Student: The target is an SCP domain-containing protein: MTSRFSACVLAVLHFCCSSDSYEPPTLPDVGDPKFIEECVRTHNRFRSEVNPAASNMLYMSWDPDLATTAKAWAKKCLFKHNTYLKEPGQAHPKFTSVGENLWTGSISIFTVQGAITSWHDEVNAYNYATSNCRGACGHYTQIVWATSYKVGCAVHFCPSVAYSSITNAAHFICNYGPA

The starting minibinder is: MTIEERIELLLEGKSDEEVREELKELRRRAQSYGATEEDYEEQMAAINYAKRRGIKLAEVLEG

The two are predicted to dock like this:
Amino acid sequence: MTSRFSACVLAVLHFCCSSDSYEPPTLPDVGDPKFIEECVRTHNRFRSEVNPAASNMLYMSWDPDLATTAKAWAKKCLFKHNTYLKEPGQAHPKFTSVGENLWTGSISIFTVQGAITSWHDEVNAYNYATSNCRGACGHYTQIVWATSYKVGCAVHFCPSVAYSSITNAAHFICNYGPA
Amino acid sequence: MTIEERIELLLEGKSDEEVREELKELRRRAQSYGATEEDYEEQMAAINYAKRRGIKLAEVLEG
């Protein structure tokens, strides 16, 4: 009985490097099927909810090249738009016009749905003030842009994010094609 | 006049909540596709100003 405990202690030391009481900050990879599904589902839900309904709303599906672009930029931990989006052929092998939404916040509050919802809800702030959504509604208009049919997203842990000063951040980016 | 000086003039005399509202506007401009280096610098100047005053910024900066 006690010899099993000794062998268990040695095996536990081997497994204790991965114990349940230690959870390093992990964020989903761009290839994670659950992450992909949640990004796509949440976008298409908001696209289906536009009022009045848009008969020309294309279904938005995943694009791995857009996700790669999003991840590469997220790793820079900058709260600014990707400067390569303006360079022909730099953001995507086929799309010459690539859109972008950025979200940064504490890793403790990050969810895919929460980030995308925060972008979508920008429209509520402007529907009372003006019908003009220039700049301030850019996150919303990108989500519901009827002819944008590809999306790729990534999230990266940033100890700090430049131009934002948030620390211990989830830095979440979606890129869209065409913009 | 420097960007920091302009931002300090913009924010001088405002309450903590008014400073947070001004920072929301600067942040929206920095998030636009047409954002310039000046827009990023203005946002950072306002963040630094608010921090020097001890204004809590968590809800403004997340998003």

All structures and binding effects here are computed predictions, not laboratory measurements.

The first trial edits the binder with Y40F/E62R. Y40 rests against target K80 and Y163, and E62 against target G105 and I166. What happens?

Tutor: There is a predicted gain, and this design becomes the parent. F40 keeps the same partners, while R62 lies against target S118 and W119. The binder's strand shifts, so L61 replaces G63 in pairing with the backbone of target T104. Binder E37 loses its salt bridge to target K80. Arginine may suit the nearby acidic target E122, though neither edit is tested alone.

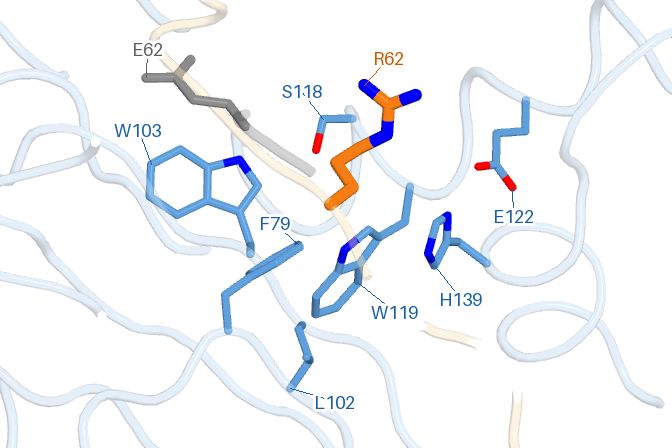
E62R near target S118, W119 and E122, with the old binder laid onto the new pose, the old side chain gray, the new one orange and target residues blue. Here and below, any dashes link polar atoms that lie close in one sampled model; the text counts only contacts that most of the models share.

Student: What about D39T/V60L/G63Q? D39 has no steady contact, V60 touches target W103, and G63 hydrogen-bonds through its backbone to target L102 and H139.

Tutor: The predicted loss is large, and no reliable binding pose emerges. Glycine has no side chain, so glutamine may crowd the end of the strand, but the other edits could also contribute.

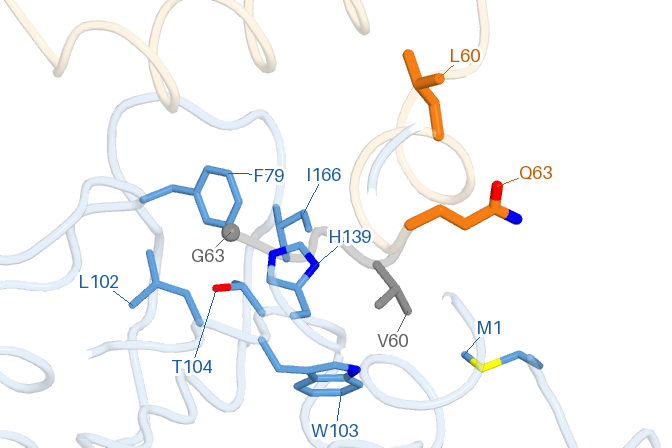
V60L/G63Q near target L102, W103 and H139, laid onto the parent's pose.

Student: Next is L61T/R62T. L61 sits against target F79, S164 and I166, and R62 against target S118 and W119.

Tutor: Predicted affinity decreases. T61 keeps the backbone pairing but loses target S164. T62 touches target W103 and W119 and hydrogen-bonds to E122. The shorter side chains probably fill the site less well, despite that new bond.

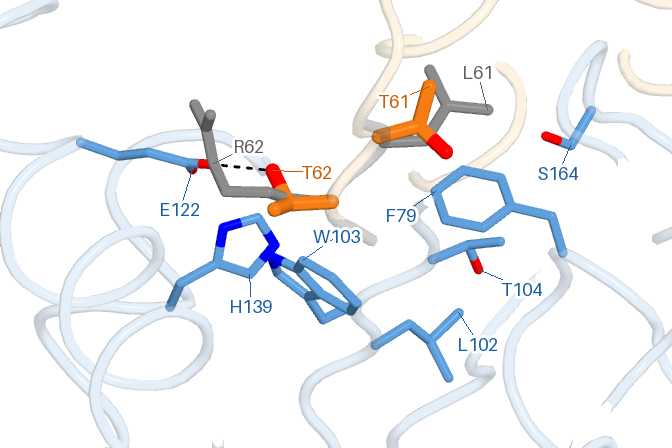
L61T/R62T among target F79, W103, E122 and S164.

Student: And R27Y/F40A/R62F? R27 leans on target F79, F40 on target K80 and Y163, and R62 on target S118 and W119.

Tutor: This is predicted to be strongly deleterious, leaving the binder's placement uncertain. Alanine removes the ring at 40, and both arginines lose their charge. Any of these could matter.

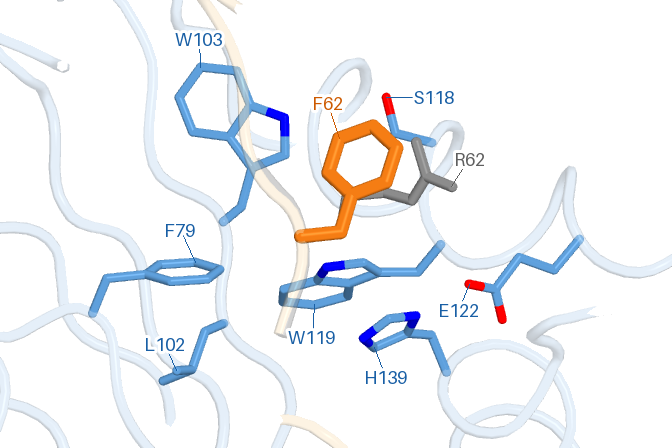
R62F near target S118, W119 and E122.

Student: How does R27Y/L61I/G63Q fare? R27 and L61 both touch target F79, and the backbones of L61 and G63 bond to the target's strand.

Tutor: The modelled interaction gets much weaker, with no dependable pose. R27Y and G63Q have each appeared in another large loss, so isoleucine cannot be singled out.

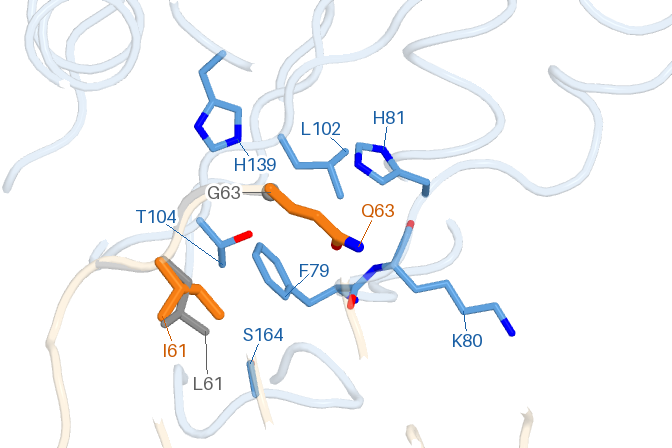
L61I/G63Q near target F79, L102, T104 and H139.

Student: What does E59V/L61A do? E59 only grazes target T104, G105, S106 and I166, while L61 nestles against target F79, S164 and I166.

Tutor: It is predicted to impair binding severely, and the pose is unresolved. Alanine probably leaves a gap where leucine meets hydrophobic side chains, although losing the charge at 59 may also count.

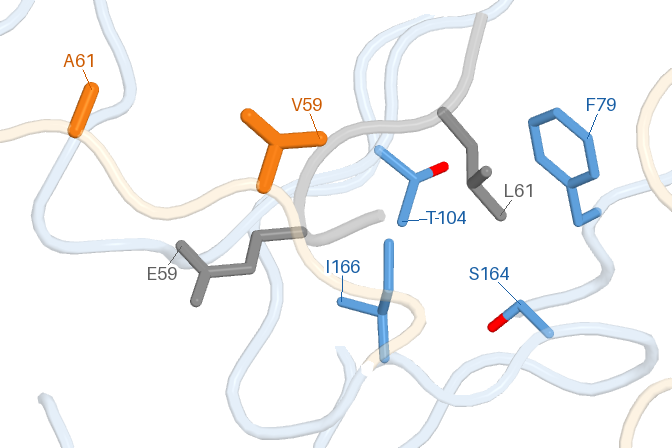
E59V/L61A near target F79, S164 and I166, laid onto the parent's pose.

Student: Now E59Q/R62W, where E59 skims the target's strand and R62 meets target S118 and W119?

Tutor: That gives a predicted loss. Q59 skims the same residues. W62 keeps arginine's partners, adds target W103 and H139, and hydrogen-bonds to E122. These extra contacts do not explain the loss, but both edits remove a charge, which may matter more.

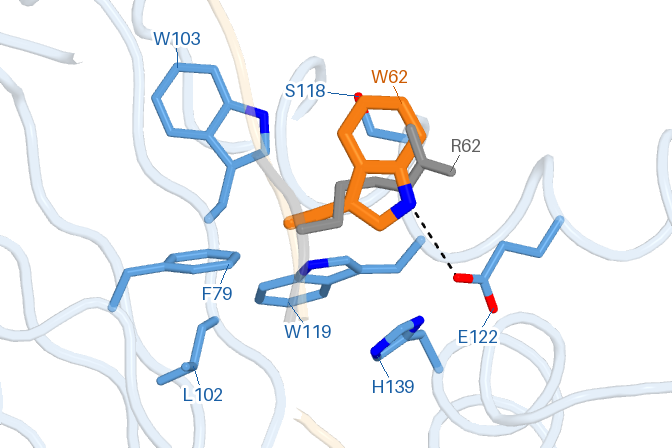
R62W among target W103, S118, W119, E122 and H139.

Student: What of F40Y/R62N/G63Q? F40 touches target K80 and Y163, R62 touches target S118 and W119, and G63 bonds to target L102 and H139.

Tutor: Predicted affinity decreases sharply, and no convincing pose remains. Every variant with G63Q has now done this, which suggests a need for glycine, though that edit always comes with others.

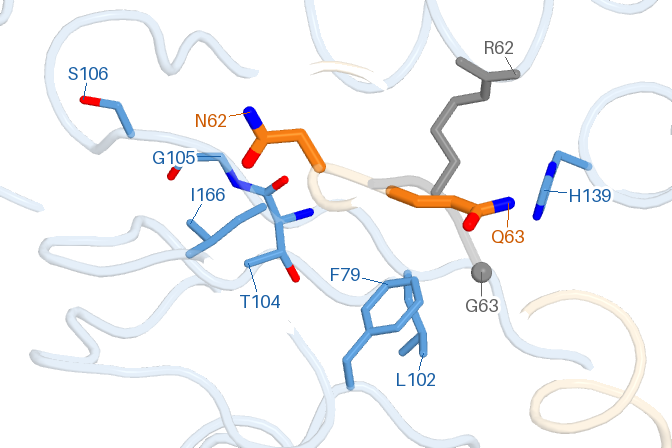
R62N/G63Q near target L102, T104 and H139, laid onto the parent's pose.

Student: F40M/M44V/I47L changes one face of the binder's third helix. F40 and M44 contact target Y163, and I47 contacts target S164. What is the result?

Tutor: It is a large predicted loss, without a trustworthy pose. All three remain hydrophobic, so shape may matter here, perhaps especially a ring at 40 against target Y163.

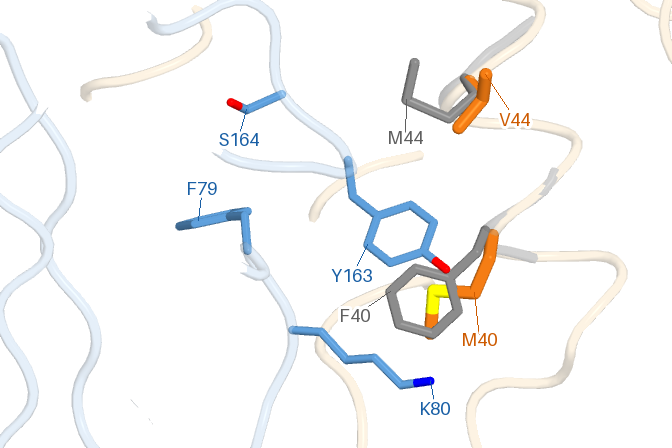
F40M/M44V near target K80, Y163 and S164, laid onto the parent's pose.

Student: And R27G/M44W, with R27 against target F79 and M44 against target Y163?

Tutor: The modelled interaction gets weaker. W44 reaches target S164 as well as Y163, and binder E37 regains its salt bridge, but G27 has no steady contact. Uncovering target F79, or loosening the binder's helix with glycine, may outweigh those additions.

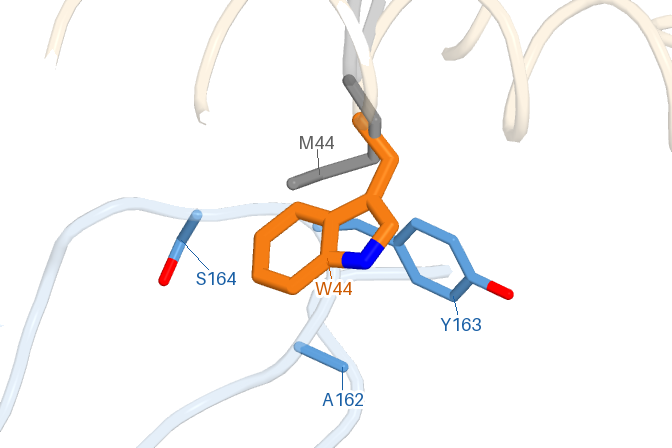
M44W beside target A162, Y163 and S164.

Student: What happens with Q31L/Q43N/L61Y? Q31 touches target F79 and hydrogen-bonds to its backbone, Q43 bonds to the backbone of target Y163, and L61 contacts target F79, S164 and I166.

Tutor: Predicted affinity increases greatly, making this the parent. L31 lies against target F79 and H81, and N43 preserves glutamine's bond. Y61 retains leucine's contacts and hydrogen-bonds to both the side chain and backbone of target S165, which binder K51 and L57 now touch too. Tyrosine plausibly fills the hydrophobic site while its hydroxyl secures the polar rim, but the credit is shared among the edits.

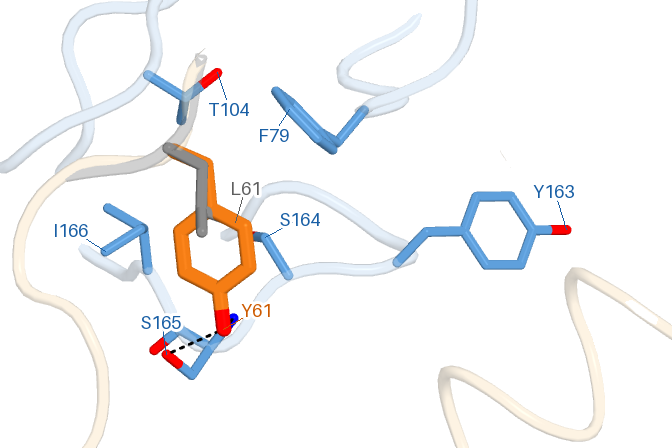
L61Y among target F79, T104, S164, S165 and I166.

Student: How about R28L/L57V/E59Q? R28 has no steady partner, L57 touches target S165, and E59 brushes target T104 to S106, I109 and I166.

Tutor: The combination is predicted to be highly deleterious. L28 grazes target A136, V57 still touches S165, and Q59 no longer brushes I109. Such small differences do not account for the drop, though every variant replacing E59 so far has lost ground.

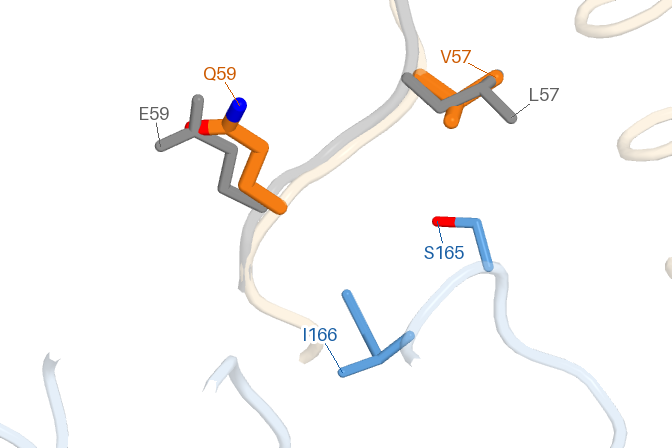
L57V/E59Q near target S165 and I166.

Student: Then L31K/Y61L/R62N? L31 covers target F79 and H81, Y61 bonds to target S165, and R62 rests on target S118 and W119.

Tutor: This is predicted to impair binding greatly, with no settled pose. Leucine at 61 supports a pose in earlier parents, so losing tyrosine is unlikely to be the whole story. A charge beside target F79, or the short neutral residue at 62, may add to it.

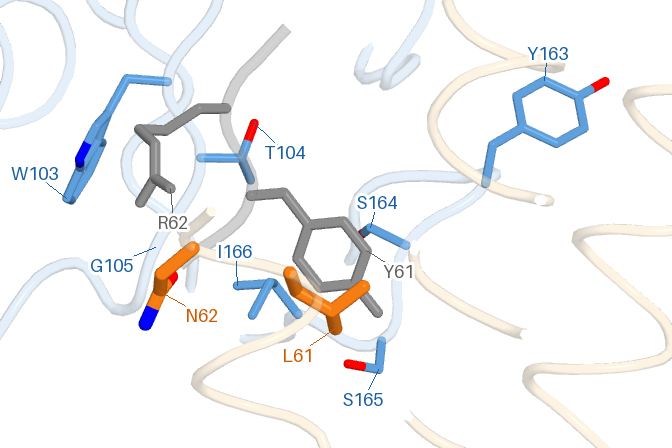
Y61L/R62N near target W103, T104, S165 and I166, laid onto the parent's pose.

Student: What comes of Y33E/I47Y/E59K? Y33 touches target K86, I47 touches target S164 and S165, and E59 lightly meets the target's strand.

Tutor: Another large predicted loss, and the binder cannot be placed reliably. Tyrosine at 47 may crowd the target's loop, and the charge at 59 is reversed, but their effects cannot be separated from Y33E.

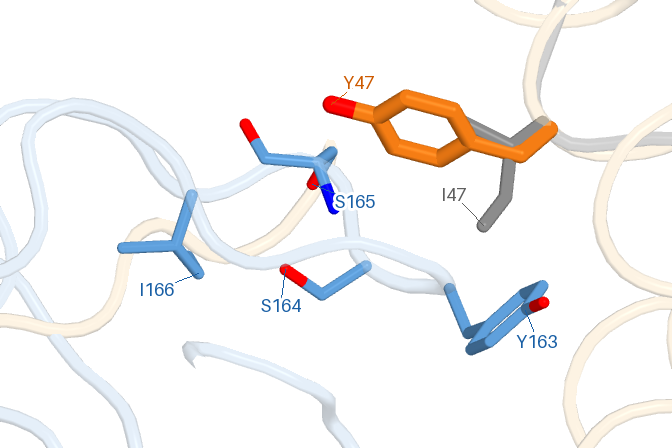
I47Y near target Y163, S164 and S165, laid onto the parent's pose.

Student: And A30V/Y33F/M44S? A30 has no steady contact, Y33 touches target K86, and M44 touches target Y163.

Tutor: This is predicted to be beneficial, and the edits are kept. Neither V30 nor F33 makes steady contact, and S44 only grazes target Y163. In this model, binder R62 forms a salt bridge with target E122 and a hydrogen bond with S118. That may help, but the edited residues' own contacts do not explain the gain.

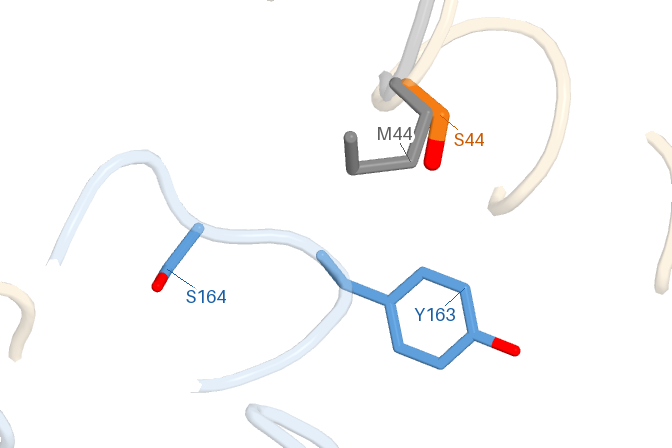
M44S beside target Y163 and S164.

Student: Which design is best overall, and what does this target want?

Tutor: The one just made, with a confidently modelled interface and a large predicted gain over the start. It carries A30V/Q31L/Y33F/Y40F/Q43N/M44S/L61Y/E62R: MTIEERIELLLEGKSDEEVREELKELRRRVLSFGATEEDFEENSAAINYAKRRGIKLAEVYRG

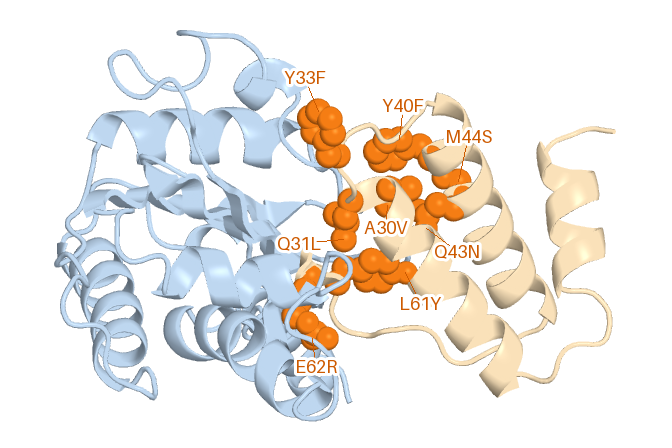
The whole final complex, with the target pale blue, the binder pale orange and side chains that differ from the start as orange spheres.

Tutor: The predictions favor a short binder strand paired with the backbone of target L102 and T104. Along it, they favor tyrosine at 61 to reach target F79, I166 and S165, a long positive arginine at 62 beside target W119 and E122, and glycine at 63. Binder V60 adds contact with target W103.

From the binder's helices, they favor R27 and hydrophobic L31 over target F79, aromatic F40 against target K80 and Y163, and an amide at 43 bonding to the backbone of target Y163. Binder I47, K51 and L57 surround target S165, while position 44 can be small.

Because the edits come in groups, the warnings are tentative. The predictions favor avoiding small residues at 40 or 61, neutral ones at 62, glutamine at 63, and replacements of R27 or E59. Extra contacts alone do not ensure a predicted gain, as the tryptophan variants at 44 and 62 show.